The target is copper resistance protein CopC from Candidatus Rokubacteria bacterium.

Target sequence: MTVAPRLGPAVTLAALLAVGGAAGAHAFLERAEPRDGSVVREAPREVKLFFTERLEPAYSSARVVDAQGRTVDRGTSGVDRENRAMLRVPVPSLPSGVYKVLWRVLSVDAHITEGQVTFRVSAGP

Starting binder sequence: GDDDADDQFFQDDLYPPEEQQRRRLRRAFRDYPIRLFFMGRRFARGLATAQELRDHIRETTREFLQTLREILQ

Co-folded model of the target and the binder:
């Protein structure tokens, strides 16, 4: 049996890189603080989302919601002035629980992308 | 909270089906001109090629029409 599933991932990566060249690129989430799927013992003071492309501030935002879908961030998300590929989402002191970060950004290449990150704040002893 | 402010994000599952559909439509009508405007501006500033503009218009329009088709069933 000589079949390898090598074409799927490699073709997908090559296509993304080709689109990301001189033709402009979508802003994909590169990493988040807290990390997607993580458990943190200390509630963060803000969520940071790092993207592969620079963002248009006027149309890039995020929101943090709790397990009931209630908005819990301060309503002041924004693109960082010094790192235009980073979106900051200030939050108050979050109680223990599960949270989702819902984000929607417009890249400087005029592509809209959106997604979510989940993290959990664990209670101390 | 203001339900219109919540239309920006993926929480449609919290609403009845007819309201989910309306929210998706509202977002689509908002997003389509924004995507076209920013790509047009990018092209006008010399930061995109004519091919990139045509491809973006085609892609964006196809996605918009697909959304409308799903709503109209």
């Amino acid at each position: 049996m000589t079949v390898a599933p090598r074409l799927g991932p490699a073709v997908t990566l090559a296509a993304l890189l080709a689109v990301g060249g001189a033709a402009g690129a979508h802003a994909f989430l590169e990493r988040a603080e807290p990390r997607d799927g993580s458990v943190v013992r200390e509630a963060p003071r803000e969520v940071k989302l790092f993207f592969t492309e620079r963002l248009e501030p006027a149309y890039s935002s995020a929101r943090v919601v709790d397990a009931q879908g209630r908005t819990v961030d301060r309503g002041t998300s924004g693109v960082d002035r010094e790192n235009r590929a980073m979106l900051r989402v200030p939050v108050p002191s979050l109680p223990s629980g599960v949270y989702k970060v819902l984000w929607r950004v417009l890249s400087v290449d005029a592509h809209i992308t959106e997604g979510q990150v989940t993290f959990r704040v664990s209670a101390g002893p | 909270g203001d339900d219109d402010a919540d239309d920006q994000f993926f929480q449609d599952d919290l609403y009845p089906p007819e309201e989910q559909q309306r929210r998706r439509l509202r977002r689509a009508f908002r997003d389509y001109p924004i995507r076209l405007f920013f790509m047009g501006r990018r092209f006008a500033r010399g930061l995109a090629t004519a091919q990139e503009l045509r491809d973006h218009i085609r892609e964006t329009t196809r996605e918009f029409l697909q959304t409308l088709r799903e709503i109209l069933q």

Every structure and binding effect described here is a computed prediction, not a measurement.

## Design 1: R41->H

Problem: What happens when R41->H puts a shorter, mostly neutral side chain in the binder's second helix?

Solution: Predicted binding is about the same, so the starting design remains the current lead. R41 forms a salt bridge, a pairing of opposite charges, with target E56. The variant cannot be placed reliably on the target, which leaves the histidine's contacts unknown.

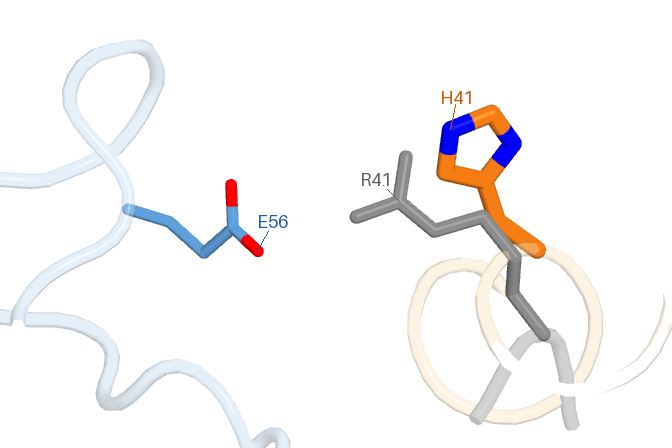
R41->H beside target E56, with the old side chain gray, the new one orange and the target blue. Only one of the repeated predictions is pictured each time, with dashes for its possible hydrogen bonds; the text goes by what most predictions agree on, which may be fewer bonds.

## Design 2: Q11->L

Problem: Q11->L makes a binder loop position hydrophobic. Does it matter?

Solution: Little change in binding is predicted, and the replacement is dropped. Q11 rests against target L102. Leucine might seem a natural partner for another leucine, but the variant's placement is too uncertain to show whether they meet.

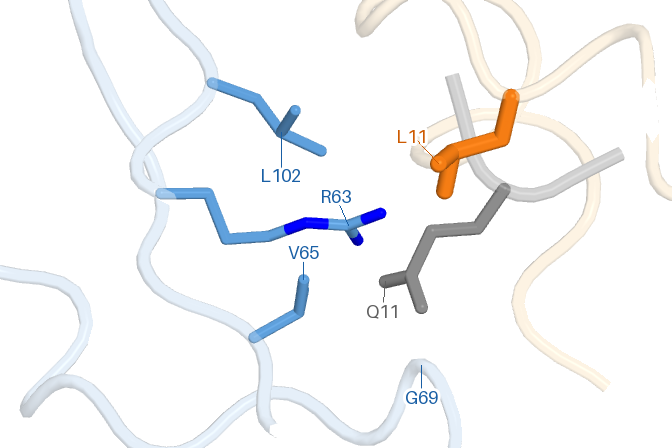
Q11->L with target R63, V65 and L102.

## Design 3: D31->W and E59->Y

Problem: Two binder acids become aromatic, with D31->W in the second helix and E59->Y in the third. What follows?

Solution: The pair leaves predicted binding roughly unchanged, and neither is kept. D31 has a salt bridge with target R104 and touches target I112. Tryptophan gives up the charge pairing and lies against target Y59, R104 and I112, while position 59 only grazes the target in either form. The binder shifts and gains hydrogen bonds elsewhere, so extra contacts need not mean a better design.

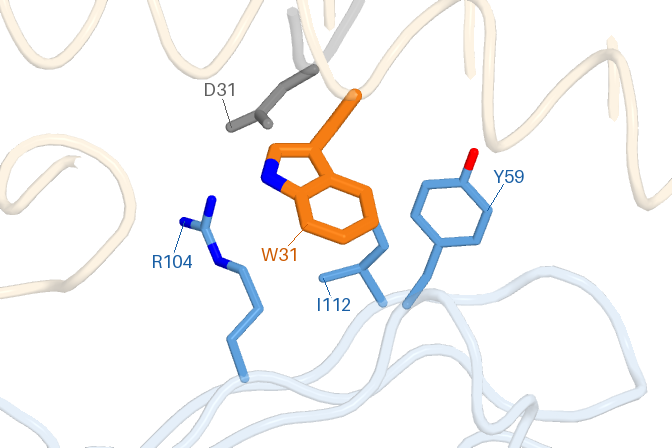
D31->W with target Y59, R104 and I112.

## Design 4: Q8->D and H56->F

Problem: How does the binder fare with Q8->D in its loop and H56->F in its third helix?

Solution: This design is predicted to improve binding and becomes the current lead. Q8 skims target S61, R104 and E114, whereas D8 holds no lasting contact. Phenylalanine sits against target A110 as histidine does, and its nonpolar ring may suit alanine's methyl group better. The binder also shifts, and this comparison cannot divide the credit between the replacements.

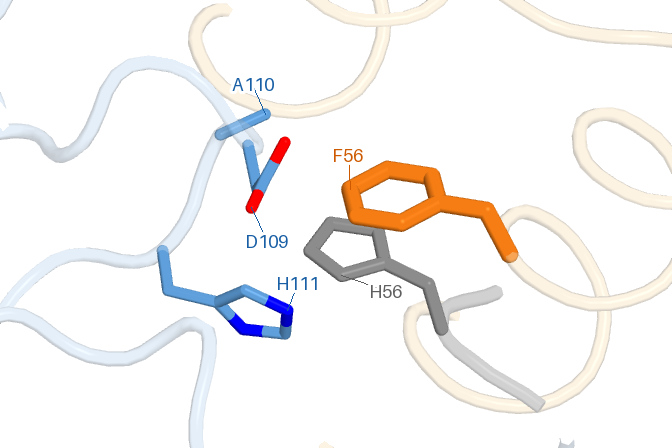
H56->F with target D109, A110 and H111.

## Design 5: F38->W

Problem: F38->W enlarges an aromatic side chain in the binder's second helix. What is the effect?

Solution: The larger ring is predicted to impair binding, so F38 stays. In the current lead it fits against target E56 and L106. Tryptophan may be too bulky here, though no dependable structure of the variant complex is available to confirm crowding.

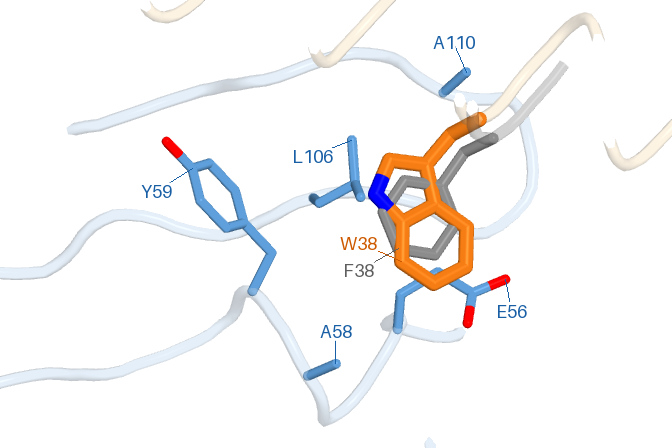
F38->W with target E56, Y59, L106 and A110.

## Design 6: F9->Y and F38->K

Problem: What if the binder takes F9->Y in its loop and F38->K in its second helix?

Solution: Together they are predicted to impair binding severely, and both are discarded. F9 nestles among target strand residues S61, A62, R63, L102, W103 and R104, while F38 meets target E56 and L106. A hydroxyl or a charge could be costly to bury at these sites. However, the variant has no trustworthy placement, and neither replacement can be blamed alone.

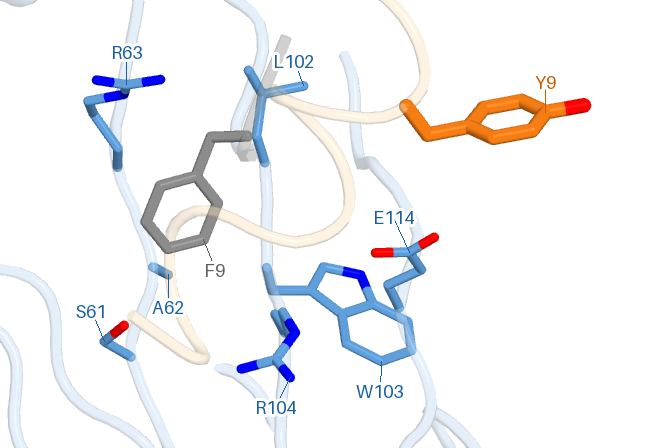
F9->Y, laid onto the earlier design's pose, with target S61 to R63 and L102 to R104.

## Design 7: M39->Y

Problem: M39->Y trades a flexible chain for a ring in the binder's second helix. How does it compare?

Solution: Tyrosine is predicted to improve binding and joins the current lead. Methionine only brushes target D109 and A110, but tyrosine settles against A110. Its broad ring probably covers that small residue more fully.

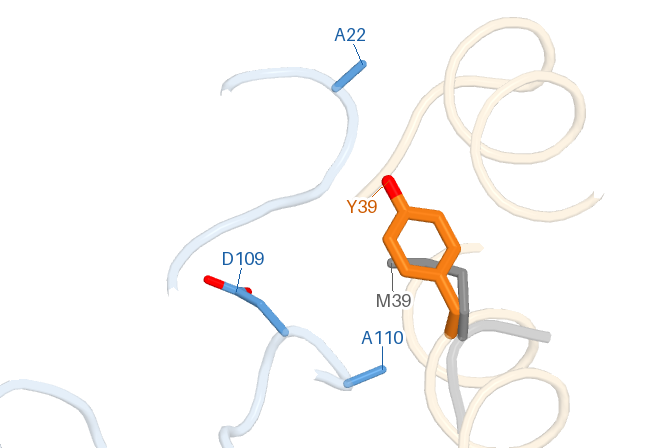
M39->Y with target A22, D109 and A110.

## Design 8: D31->G

Problem: What does removing a side chain from the binder's second helix with D31->G do?

Solution: Predicted binding holds about level, and the current lead keeps D31. There, the aspartate hydrogen-bonds to target Y59 and leans on target I112. Glycine loses the bond and hardly reaches I112, suggesting that these contacts bring little net benefit.

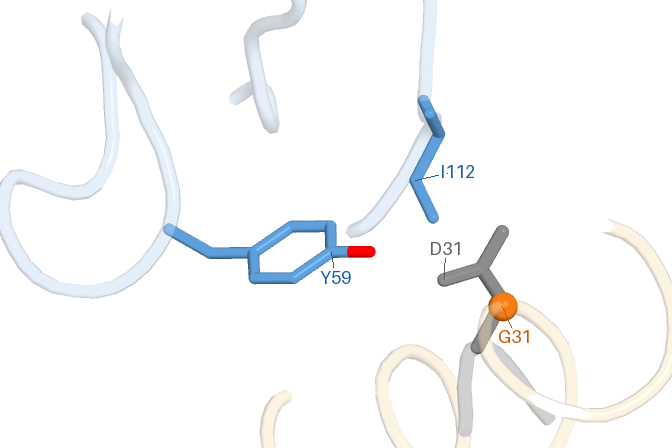
D31->G with target Y59 and I112.

## Design 9: R42->V

Problem: R42->V swaps a long, positive side chain in the binder's second helix for a short, nonpolar one. What results?

Solution: The swap is predicted to impair binding and is rejected. R42 lies along target D109 and forms a salt bridge with it, while valine makes only glancing contact with target V108. The bridge from binder R41 to target E56 also disappears. Losing both charge pairs with these acidic loop residues plausibly explains the decline.

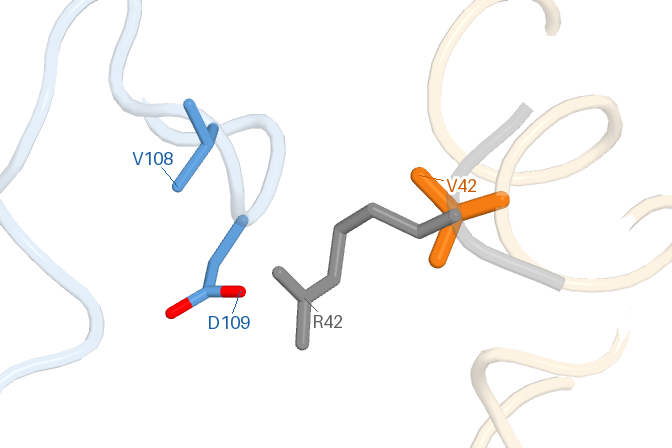
R42->V with target V108 and D109.

## Design 10: D55->L

Problem: Does D55->L, which removes a charge from the binder's third helix, make a difference?

Solution: Binding is predicted to stay much the same, so D55 remains. Neither side chain keeps a consistent contact with the target, which probably leaves the leucine nothing to add.

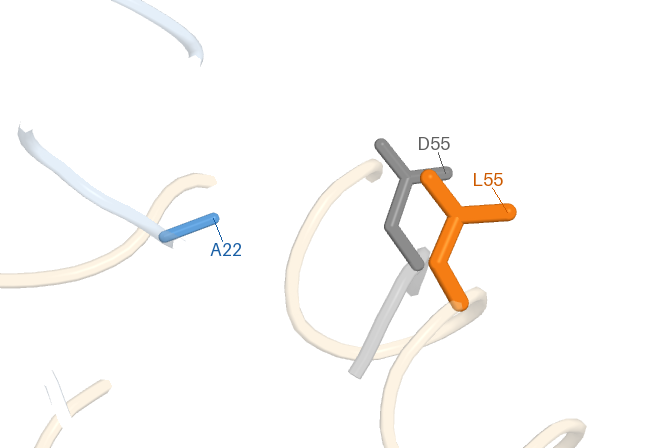
D55->L with target A22.

## Design 11: D31->V

Problem: How does the binder's second helix respond to the branched, nonpolar side chain of D31->V?

Solution: Valine is predicted to impair binding, and the current lead stands. Contact with target I112 survives, but the hydrogen bond to target Y59 is lost. Binder R30 also no longer sits near the like-charged target R104, which would ordinarily help. Since glycine loses the same bond without penalty, the contacts do not explain this result.

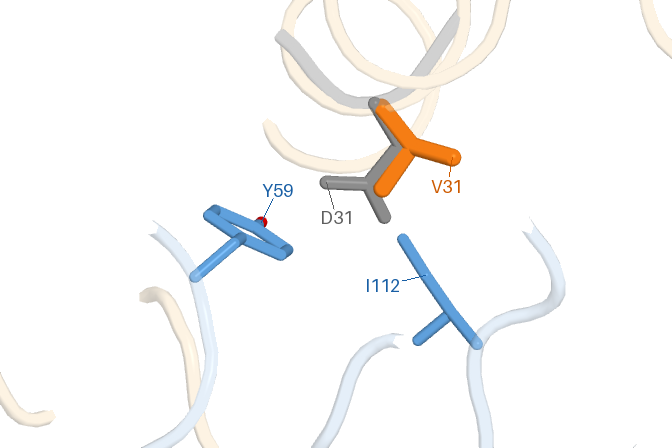
D31->V with target Y59 and I112.

## Design 12: F56->A

Problem: F56->A trims a ring in the binder's third helix to a methyl group. What happens?

Solution: Trimming the ring is predicted to impair binding, so F56 is retained. Phenylalanine covers target A110, whereas alanine has no stable hold on the target. Binder Y39 gains a hydrogen bond to the backbone of target D109, but binder R42 loses its salt bridge to that residue. Position 56 appears to need enough bulk to reach A110.

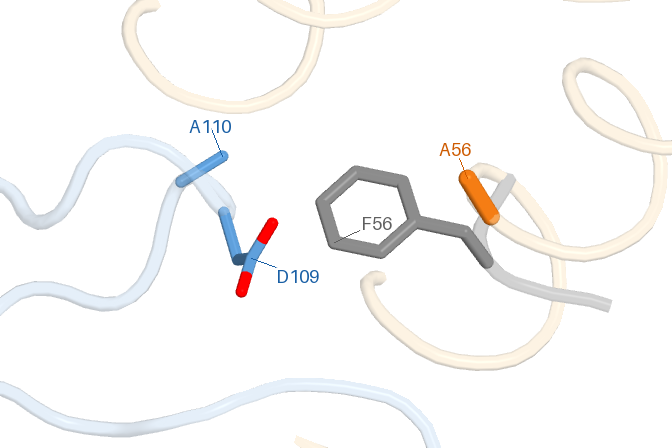
F56->A with target D109 and A110.

## Design 13: Q11->P and F38->V

Problem: What comes of combining Q11->P in the binder's loop with F38->V in its second helix?

Solution: The combination is predicted to improve binding, and both replacements enter the current lead. Proline gives up the contact of Q11 with target L102. The binder repositions, and valine touches target Y59 and A110 as well as E56 and L106, the partners of F38. Binder D31 also regains its salt bridge with target R104. A smaller side chain may let the helix seat better, or proline may restrain the loop usefully, but neither is tested alone.

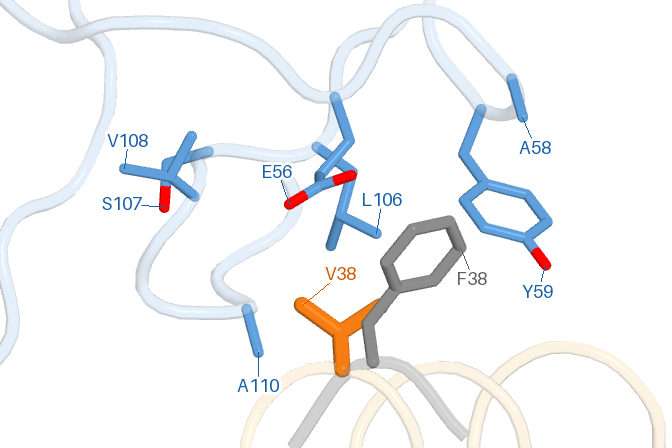
F38->V with target E56, Y59, L106 and A110.

## Design 14: D55->E

Problem: D55->E lengthens an acid in the binder's third helix by one carbon. What is the outcome?

Solution: The effect on predicted binding is negligible, and the replacement is left out. Glutamate, like aspartate and leucine, finds no regular partner on the target, consistent with a position outside the interface.

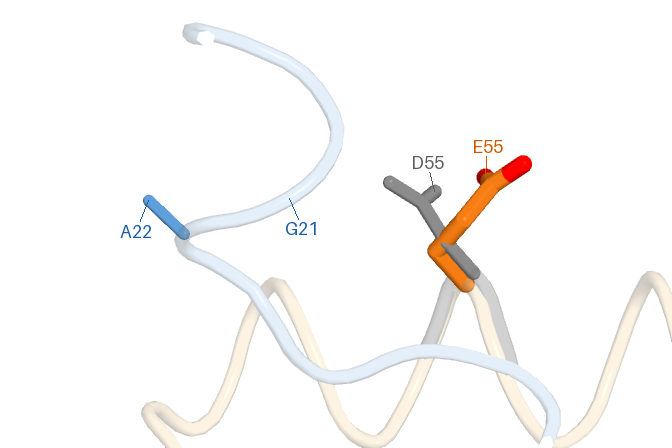
D55->E with target G21 and A22.

## Design 15: F10->V

Problem: What happens when F10->V shrinks a hydrophobic side chain in the binder's loop?

Solution: This replacement is predicted to improve binding greatly, making the design the current lead. F10 lies against target V65 and L102, while valine has no persistent contact. The gains appear nearby: binder D7 forms a salt bridge with target R63, and binder D8 both rests on and pairs its charge with target R104. Binder F9 loses only target S61. Removing the ring probably lets the loop bring its acids to the target's arginines.

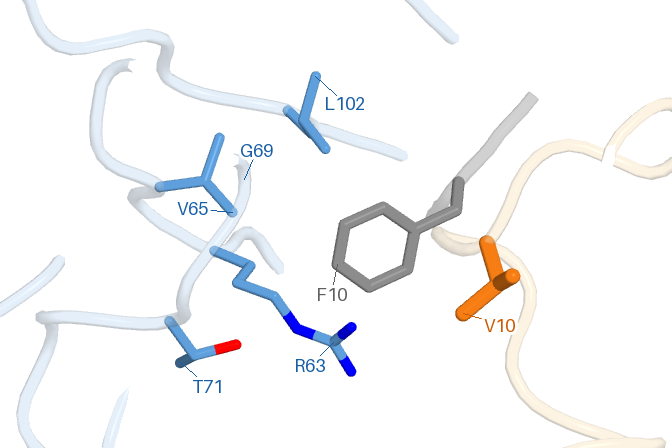
F10->V with target R63, V65 and L102.

## Design 16: V38->W and R42->K

Problem: In the binder's second helix, V38->W adds bulk and R42->K exchanges one positive residue for another. How do they fare?

Solution: They are predicted to impair binding sharply, and neither is carried forward. Tryptophan keeps valine's contacts with target E56, Y59 and L106 but loses A110. Lysine preserves the salt bridge to target D109, although binder R41 loses its bridge to target E56. Excess bulk at position 38 would agree with design 5, but lysine may share the responsibility.

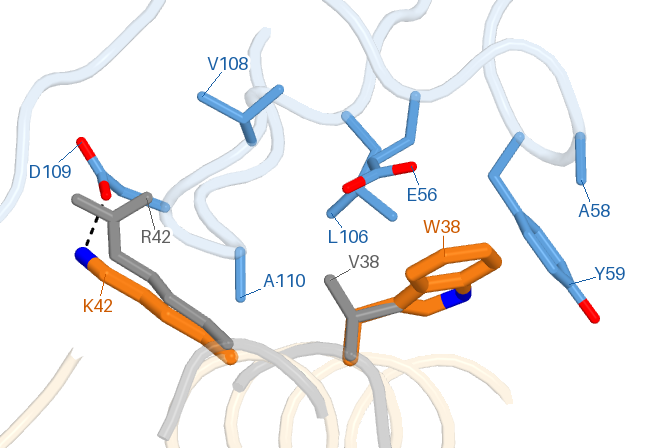
V38->W and R42->K with target E56, Y59, L106, D109 and A110.

## Design 17: F9->I and R41->E

Problem: F9->I removes a ring from the binder's loop, and R41->E reverses a charge in its second helix. What follows?

Solution: The pair is predicted to impair binding heavily, so the current lead is unchanged. Isoleucine keeps target A62, R63 and L102 and adds S61, but loses W103 and R104. Glutamate forfeits the salt bridge to target E56 and may be repelled by it. As the binder shifts, its P11 reaches target L102 and its D8 lets go of target R104. Either replacement, or both, could account for the loss.

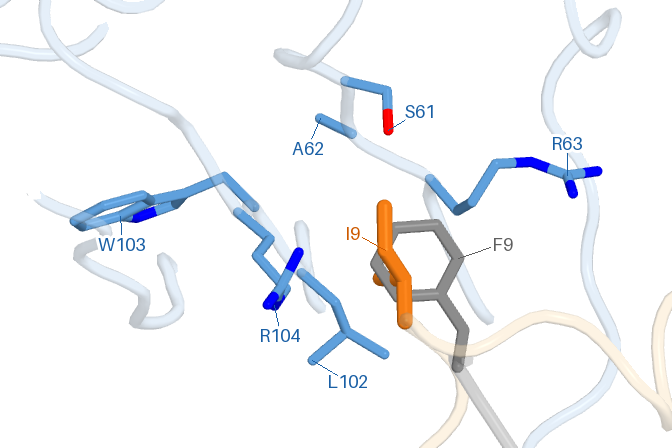
F9->I with target S61 to R63 and L102 to R104.

## What this target wants from a binder

Design 15 is the best overall, carrying Q8->D, F10->V, Q11->P, F38->V, M39->Y and H56->F. It is predicted to bind far better than the starting design, and its interface is modelled with confidence.

Final binder sequence: GDDDADDDFVPDDLYPPEEQQRRRLRRAFRDYPIRLFVYGRRFARGLATAQELRDFIRETTREFLQTLREILQ

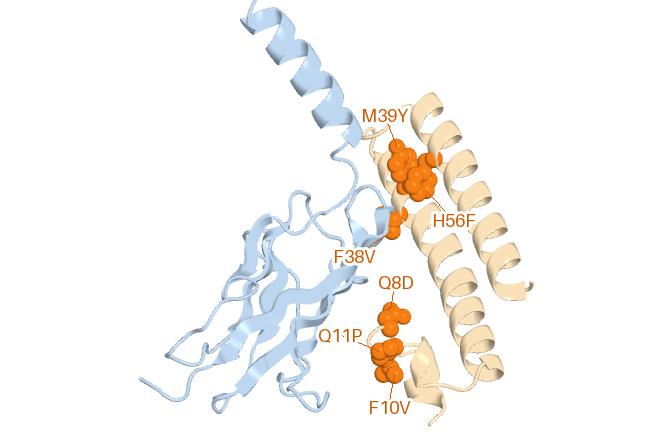
The final complex, with the target pale blue, the binder pale orange and side chains that differ from the start as orange spheres.

In the binder's loop, the predictions favor phenylalanine at position 9, lying across target A62, R63 and L102 to R104. Beside it, acids at 7 and 8 pair with target R63 and R104. A smaller residue at 10 appears to make those pairings possible.

On the binder's helices, they favor a compact nonpolar residue at 38 against target E56, Y59, L106 and A110, with aromatic rings at 39 and 56 also covering A110. Arginines at 41 and 42 pair with target E56 and D109, with clearer support for 42. Binder I34 touches target Y59, and binder R35 engages target A110 to I112, though neither is varied. Binder position 55 tolerates both replacements tried, and position 31 can do without its side chain.

The predictions argue against tryptophan at binder position 38, valine at 31 or 42, and alanine at 56. Replacing F9, putting lysine at 38 or reversing the charge at 41 also looks risky, although that evidence comes only from paired replacements.